Designing a nanobody against a Toprim domain-containing protein

The target is a Toprim domain-containing protein from Planococcaceae, possibly a single domain of it: MEKVIVVEGISDKTRIAPLIAEPVTILCTNGTVSATRLEEMLLPFEGQDIIILVDADASGDKLRKLIKREFPEARHFHIDRSYKEVATTPLRKLIDVLIAADVRVLNPVAGND

The starting nanobody, numbered sequentially along its chain: EVQLVESGGGLVQTGGSLRLSCTASGSISSLFAMGWYRQVPGTQYELVAGIDRDGFKIYEDSVKGRFTISRDNAKNTLYLQMNSLKPEDTGMYYCAGSPSGTTGQSWGQGTQVTVSS

Structure prediction before any mutation:
Amino acid sequence: MEKVIVVEGISDKTRIAPLIAEPVTILCTNGTVSATRLEEMLLPFEGQDIIILVDADASGDKLRKLIKREFPEARHFHIDRSYKEVATTPLRKLIDVLIAADVRVLNPVAGND
Amino acid sequence: EVQLVESGGGLVQTGGSLRLSCTASGSISSLFAMGWYRQVPGTQYELVAGIDRDGFKIYEDSVKGRFTISRDNAKNTLYLQMNSLKPEDTGMYYCAGSPSGTTGQSWGQGTQVTVSS
């Protein structure tokens, strides 16, 4: 079943998409998300492997709280807070996070699947 | 399955330039993602640059402003223009691509880049 990755914006999506070596659905919350909008976005994917990779800032923290309440089976992964955003995180660090999330990446040593 | 063949490596002095090419056996427009990796043997592979289907580009911080990734769908070729080369850019450079709609990925055999001081 295809993995689902949730990021906050299009700049985050465009930064991680070239790293990924398998079909995935990447959803953008586009900043502030109400519980209703979150349900509309994620409910179609309930039961799938949902990976939360949002920014390491106040907006991202709020989103994670909502997701933990509404979709408790979603898996949460974090960038180092010093980078603040997925879009500004060094590629090597993003590759490490994606590998930890069991996402296949374009990486010769990532053949540990 | 898409097969990838790298070329354009060689020996160059610090400050010099090289243009790497990666030619695909099939249409590169069908690739989900493409990129260049590099390695000094016995060390970790390092992503150098990537490009997605829509043409969005990403670069490792150490190469930003010096390297440019691009593609030519008509020639089924991915390029890496490397300017202002430094000794730390020395390594084997690999082209990689993931076909759309499949789980496989393709890697070339690599092309050596050596930057002398």

Every structure and binding outcome here is a computational estimate, and none has been measured.

Candidate 1. We begin with F32W in CDR1. The parent, meaning our best design so far, is the starting nanobody, and it has no reliable pose from which to read contacts for F32. Compared with it, F32W is predicted to preserve affinity for the target. The tryptophan lies against target loop residues A21, E22 and P23, but the larger ring brings no clear advantage, so we keep phenylalanine.

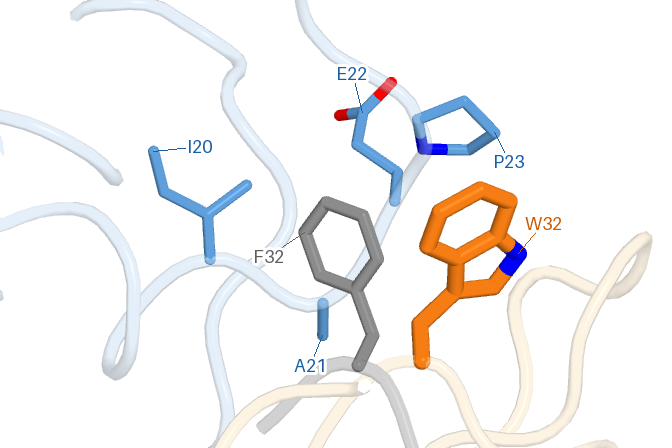
F32W beside target I20 to P23, with the old side chain gray, the new one orange and the target's residues blue. These views use one predicted model apiece and draw its polar contacts as dashes; only those that persist from model to model count as bonds in the text.

Candidate 2. G97A/T103S adds a methyl group at one CDR3 position and removes one at another, neither with known contacts. If we engineer this pair in, the target is expected to find an essentially unchanged partner. The pose remains unresolved, and we take neither substitution forward.

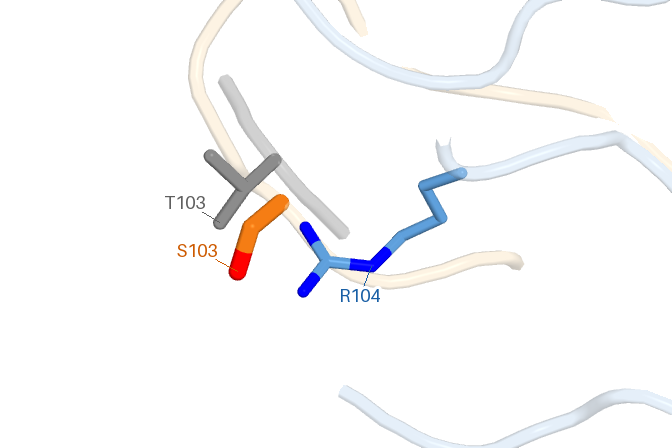
T103S with target R104.

Candidate 3. Y59W/S98Q enlarges an aromatic residue in CDR2 and lengthens a polar one in CDR3, again with no contacts to go on. Per the model, binding relative to the parent moves downward. Without a dependable structure we cannot say why, or which substitution is responsible. Both are set aside.

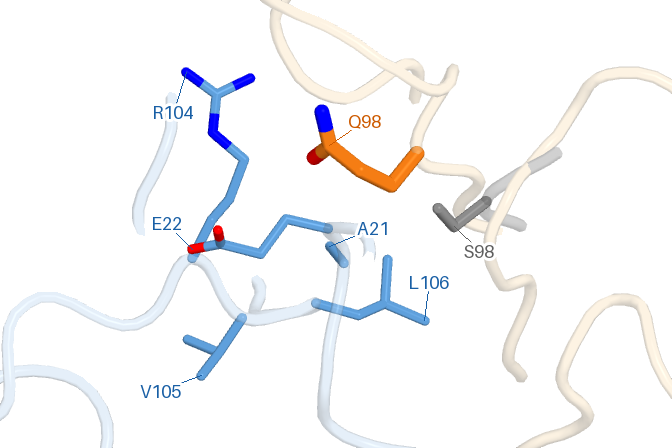
S98Q near target A21, R104 and L106.

Candidate 4. M34I/I58L/Q105L puts a branched hydrophobic side chain in each CDR, at positions whose partners are still unknown. This variant is one to drop, with weaker predicted binding. It also fails to settle on the target, so contacts offer no explanation.

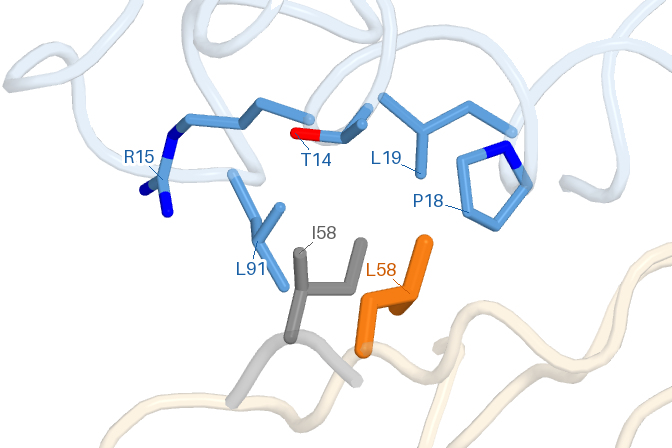
I58L near target R15, P18 and L91.

Candidate 5. I58V shortens a CDR2 side chain by one carbon, and we have no trustworthy placement for the original isoleucine. Compared with the parent, I58V is predicted to enhance affinity. We now have a defined pose, with V58 resting on target P18 and L91, both in helices. A compact hydrophobic group plausibly fits this nonpolar patch better than a longer one. This becomes the parent.

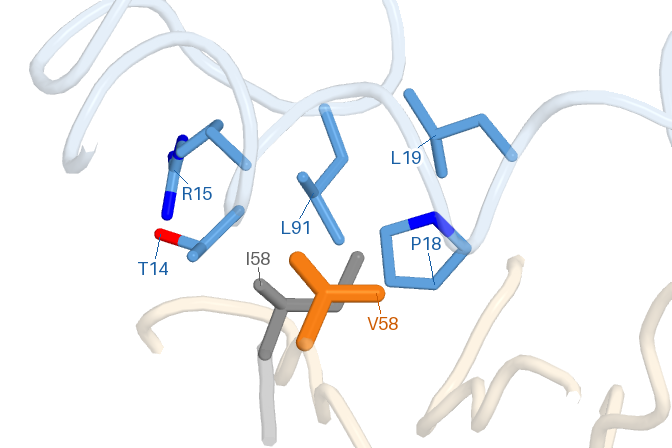
I58V with target R15, P18, L19 and L91.

Candidate 6. G104R places a long, positive side chain in CDR3, where the glycine has no consistent contact with the target. With it engineered in, the target should find much the same partner, according to the model. Binder A33 now leans on target L106, but the arginine finds nothing to hold, which may be why it matters so little. We keep glycine.

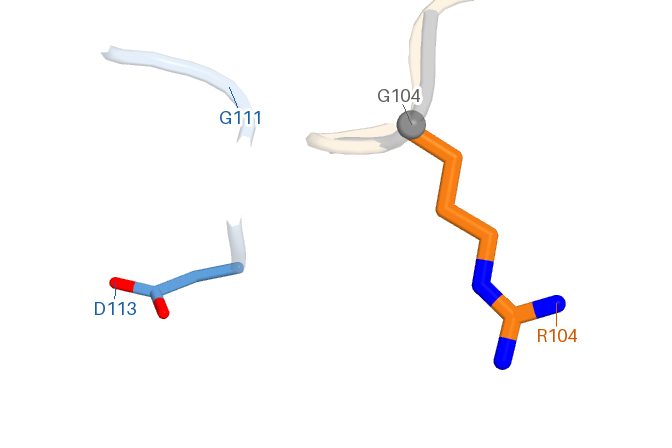
G104R with target G111 and D113.

Candidate 7. G35Y/A96Y replaces two small residues with tyrosines. G35 in CDR1 grazes target L106, and A96 at the base of CDR3 sits against that same leucine. Modelled binding moves sharply downward, and the complex loses its defined arrangement. Two rings probably crowd the space around target L106, although this pair cannot tell us each one's share. The parent stays.

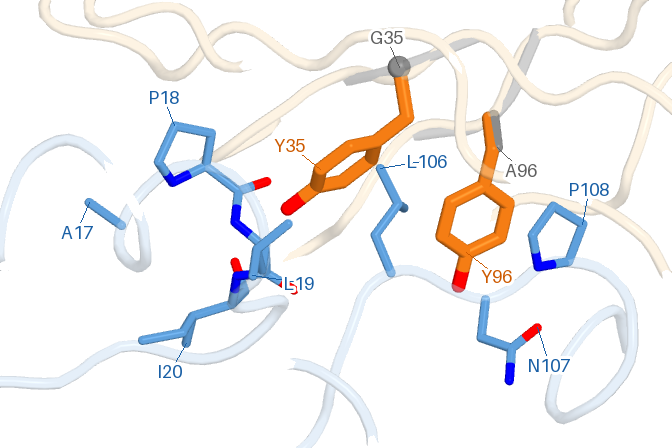
G35Y/A96Y laid onto the parent's pose, near target P18 and L106.

Candidate 8. In M34R/T103I, the CDR1 methionine only brushes target L106, and the CDR3 threonine only brushes target R104. The prediction for this variant is no gain, no loss. Binder R34 keeps the faint contact, while I103 has no lasting one. Elsewhere, binder A33 settles on target A21 and L106, and binder D52 on target A17, without evident benefit. Both substituted side chains seem peripheral, and we retain neither.

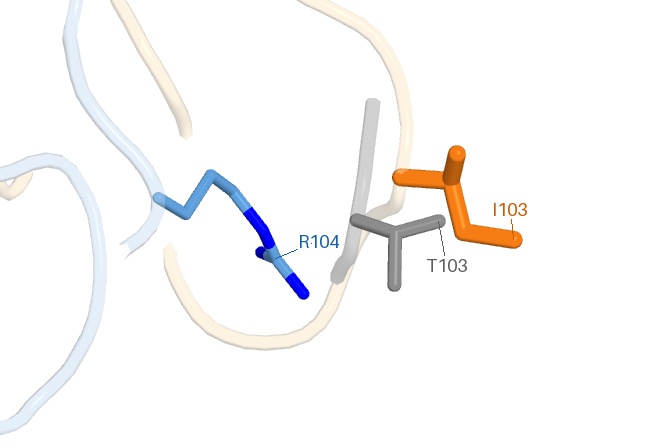
T103I beside target R104.

Candidate 9. Next is G35Q/P99S/G101R. G35 makes its glancing contact with target L106, while P99 and G101 in CDR3 have no regular partner. The trio is predicted to enhance affinity over the parent. Q35 hydrogen-bonds to the backbone of target P18 and packs against target L106. S99 just reaches target R104, and R101 stays free.

The interface shifts too. Binder D52 and F56 gain contacts with target A17 and K13, respectively, while binder Y37 and A96 leave target L106 and binder Q105 loses its bond to the backbone of target V105. Glutamine is an attractive explanation, since its stem can cover a leucine while its amide reaches a backbone carbonyl, but its effect is not isolated. All three substitutions go forward.

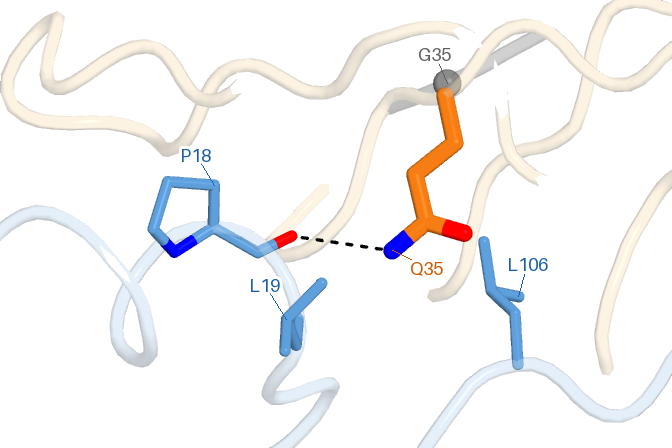
G35Q with target P18, L19 and L106.

Candidate 10. Q35Y exchanges that glutamine, with its bond to target P18 and its packing on target L106, for an aromatic ring. If we make this substitution, the target is expected to find a far looser partner. No convincing pose survives. As in candidate 7, tyrosine is probably too bulky and rigid here, and this time it also removes the amide. Q35 stays.

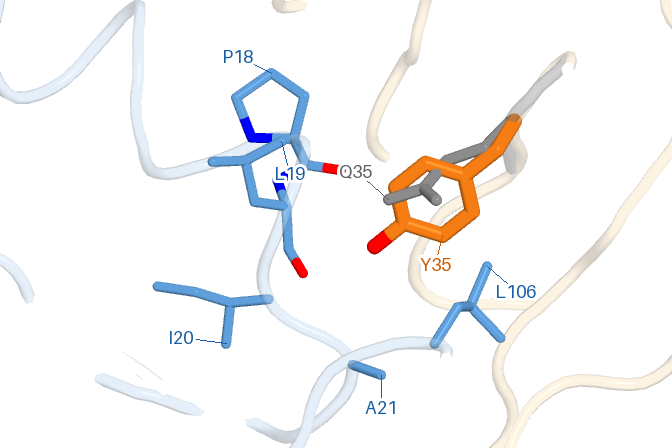
Q35Y laid onto the parent's pose, near target P18, A21 and L106.

Candidate 11. S98R alters a CDR3 serine that lightly touches target A21, R104 and L106. Per the model, binding falls steeply relative to the parent, and the binder can no longer be placed with confidence. Arginine may be too large for the gap, and it would bring positive charge close to target R104. We keep serine.

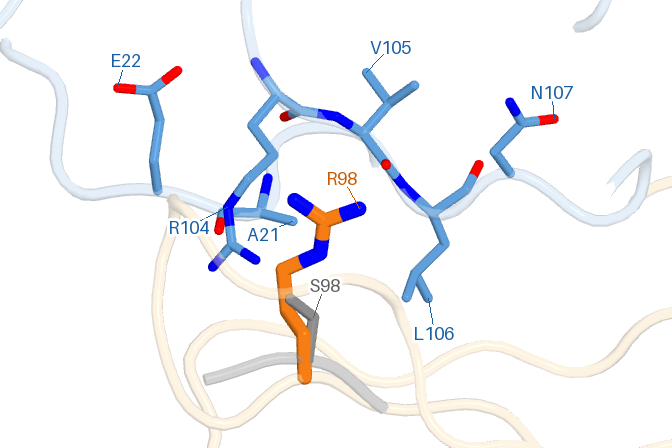
S98R laid onto the parent's pose, near target A21, R104 and L106.

Candidate 12. F56Y adds a hydroxyl to the CDR2 ring that lies along target helix residues K13, T14 and P18. This variant comes out about even in predicted binding. Tyrosine keeps those contacts and also reaches target I10. The shared ring appears to do the work, with the hydroxyl merely tolerated, so F56 remains.

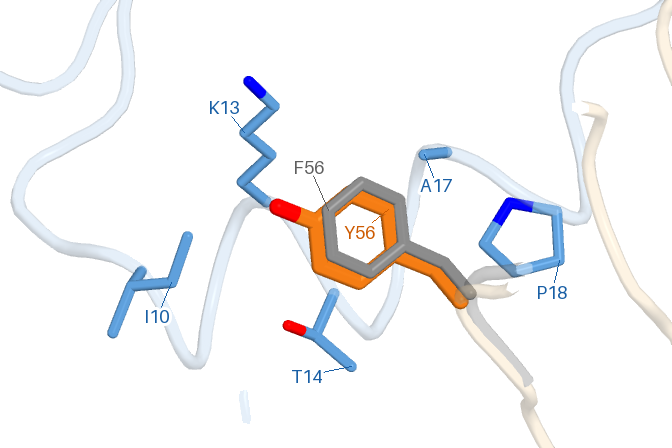
F56Y against target I10, K13, T14, A17 and P18.

Candidate 13. A33V/D52N changes a CDR1 alanine that skims target P18, I20, A21 and L106, and a CDR2 aspartate that rests on target A17. Compared with the parent, the pair is predicted to enhance affinity greatly. V33 packs against target P18, A21 and L106, N52 stays on target A17, and binder Q105 picks up target N107.

Valine's two extra methyl groups plausibly fill a hydrophobic hollow that alanine leaves partly empty. Asparagine keeps aspartate's shape without the charge, which may suit a nonpolar neighbor. We cannot divide the credit, and both enter the new parent.

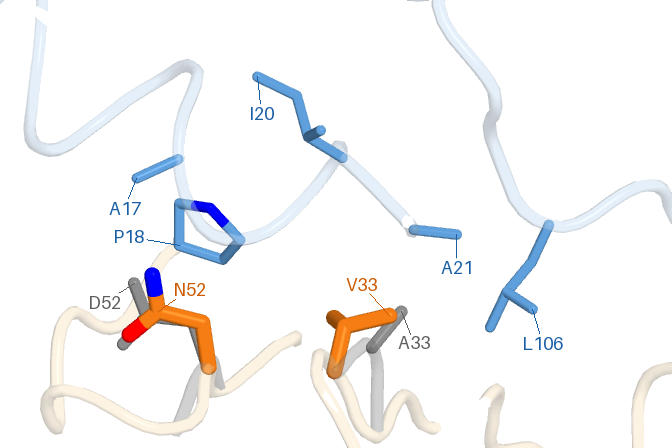
A33V/D52N with target A17, P18, A21 and L106.

Candidate 14. F32R replaces the CDR1 ring that now covers target A21, E22 and P23. With arginine engineered in, the model gives the target a much looser partner, and the pose becomes uncertain. Despite the acidic target E22, this loop seems to prefer a flat aromatic surface to a flexible positive chain, consistent with tryptophan being tolerated earlier. We keep F32.

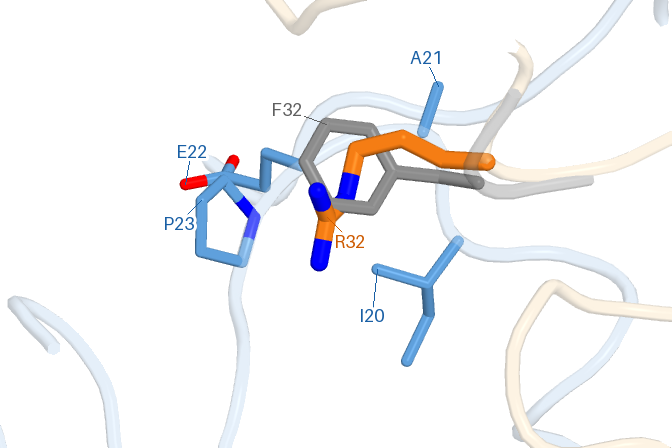
F32R beside target A21, E22 and P23.

Candidate 15. In G50T/I51T/S98Q, the two CDR2 residues make only marginal contact with target P18, while S98 hydrogen-bonds to target R104. Computed binding moves a long way downward. T50 packs on target P18 and bonds to its backbone, and T51 remains marginal. Binder N52 also gains that proline, but binder V33 loses it. Q98 lies against target A21, R104 and L106 without serine's hydrogen bond. The new contacts may come at the expense of better ones, and we discard all three substitutions.

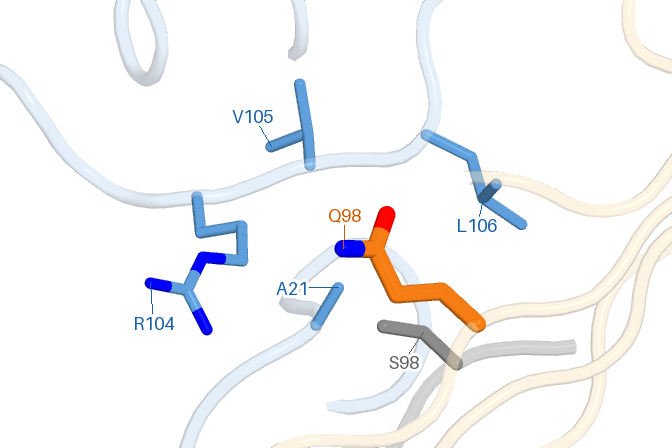
S98Q with target A21, R104, V105 and L106.

Candidate 16. N52W/F56Y/V58T reworks CDR2. N52 rests on target A17, F56 spans target I10, K13, T14, A17 and P18, and V58 contacts target R15, P18 and L91. We drop this variant, as its predicted binding is far weaker. It has no credible pose. F56Y was harmless in an earlier parent, so suspicion falls on tryptophan's bulk or on threonine's hydroxyl in a largely nonpolar patch.

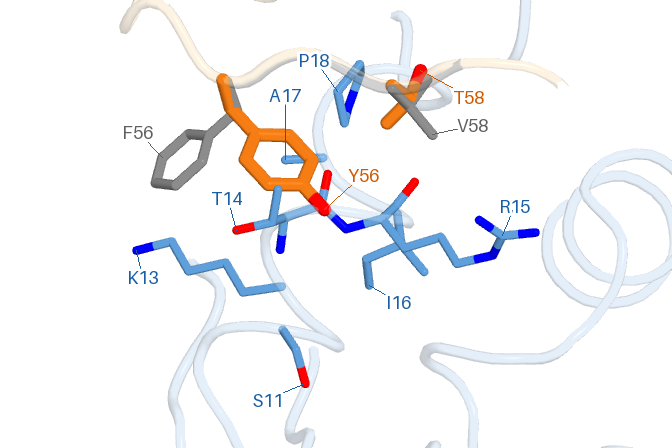
F56Y/V58T laid onto the parent's pose, near target K13, T14, R15 and P18.

Candidate 17. N52W/S98N changes the asparagine on target A17 and the serine bonded to target R104. Against the parent, the pair is predicted to reduce affinity severely, and again the binder has no settled position. Both candidates containing W52 fare badly, as does every replacement of S98, suggesting tight space at these sites. Neither substitution is tested alone, however. The parent is unchanged.

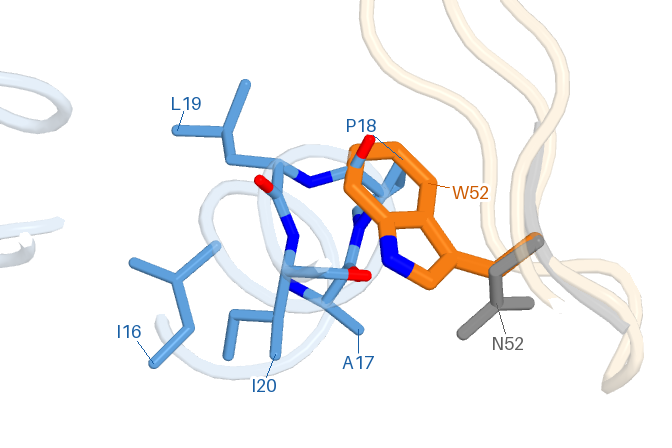
N52W laid onto the parent's pose, near target A17 and P18.

Candidate 18. Q35V/S99L makes two polar positions hydrophobic. Q35 bonds to the backbone of target P18 and packs on target L106, while S99 takes part in a backbone hydrogen bond with target R104. If both are engineered in, the target is expected to find a looser partner. V35 keeps the leucine contact but cannot make the side-chain bond, and L99 disengages.

Binder Y37 gains a bond to the backbone of target L106, and binder T103 packs on target R104, but binder L47 and Q105 lose their packing on target L91 and N107, respectively. The lost polar anchors probably outweigh the gains, so we keep Q35 and S99.

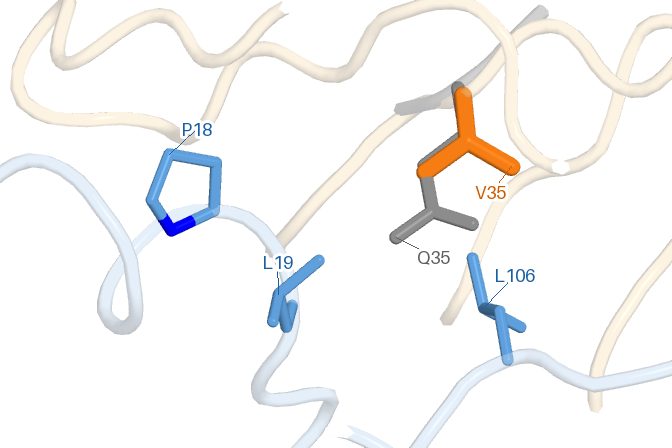
Q35V with target P18, L19 and L106.

Candidate 19. F32Y/V33A/Q35G adds a hydroxyl to the ring on target A21, E22 and P23, and restores two small starting residues where V33 and Q35 both engage target P18 and L106. Per the model, binding drops heavily. Y32 keeps its loop contacts and adds target I20. A33 holds target A21 and L106, G35 only grazes the leucine, and both lose target P18.

Binder Y37 gains target L106 and binder S100 gains target P23, while binder L47, F56 and Q105 lose their packing on target L91, T14 and N107, respectively. Hollowing out the center of the interface is the likeliest cause, though tyrosine's part is not separated. We keep the parent.

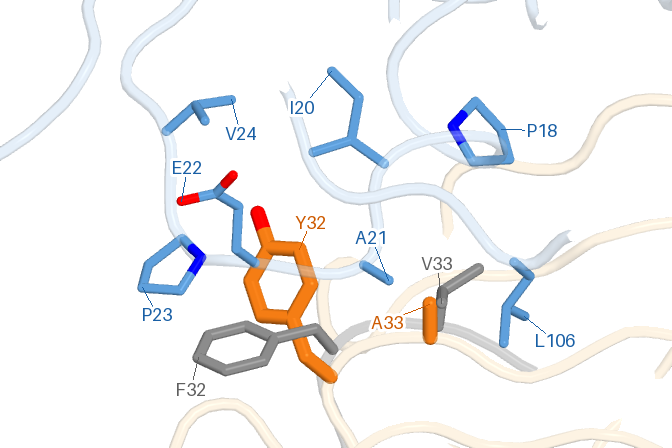
F32Y/V33A with target P18, A21, E22, P23 and L106.

Our best design is therefore candidate 13, which carries A33V/G35Q/D52N/I58V/P99S/G101R. It has a confidently modelled interface and is predicted to bind far better than the starting nanobody.

Its sequence is: EVQLVESGGGLVQTGGSLRLSCTASGSISSLFVMQWYRQVPGTQYELVAGINRDGFKVYEDSVKGRFTISRDNAKNTLYLQMNSLKPEDTGMYYCAGSSSRTTGQSWGQGTQVTVSS

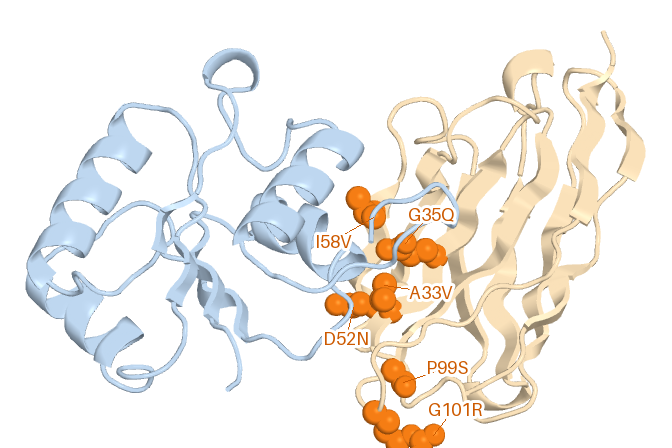
The final complex, with the target pale blue, the binder pale orange and the side chains that differ from the start as orange spheres.

So what does this target want? The predictions favor a close fit around target P18, A21 and L106, with a compact hydrophobic side chain at binder position 33 and a glutamine at 35 that reaches the target backbone. On either side, they favor aromatic rings, at binder 32 over the target's A21 to P23 loop and at binder 56 along the helix. Binder 58 does best as valine against target P18 and L91, and a modest, neutral asparagine at binder 52 appears to suit target A17.

Polar contacts complete the modelled interface. Binder S98 hydrogen-bonds to target R104, supported by backbone bonds involving binder S99, T102 and T103, and binder Q105 bonds to the backbone of target N107. In the binder's framework, D61 forms a salt bridge with target R15, L47 covers target L91, and Y37, Y45 and W107 gather around target P108, though no substitution tests these positions.

The clearest things to avoid in the binder are tyrosine at 35 and arginine at 32 or 98. With less certainty, since the evidence comes from combined substitutions, the predictions also disfavor tryptophan at 52, other replacements of S98, and shrinking 33 and 35. Throughout, they reward side chains sized to their space, and extra contacts alone do not ensure tighter predicted binding.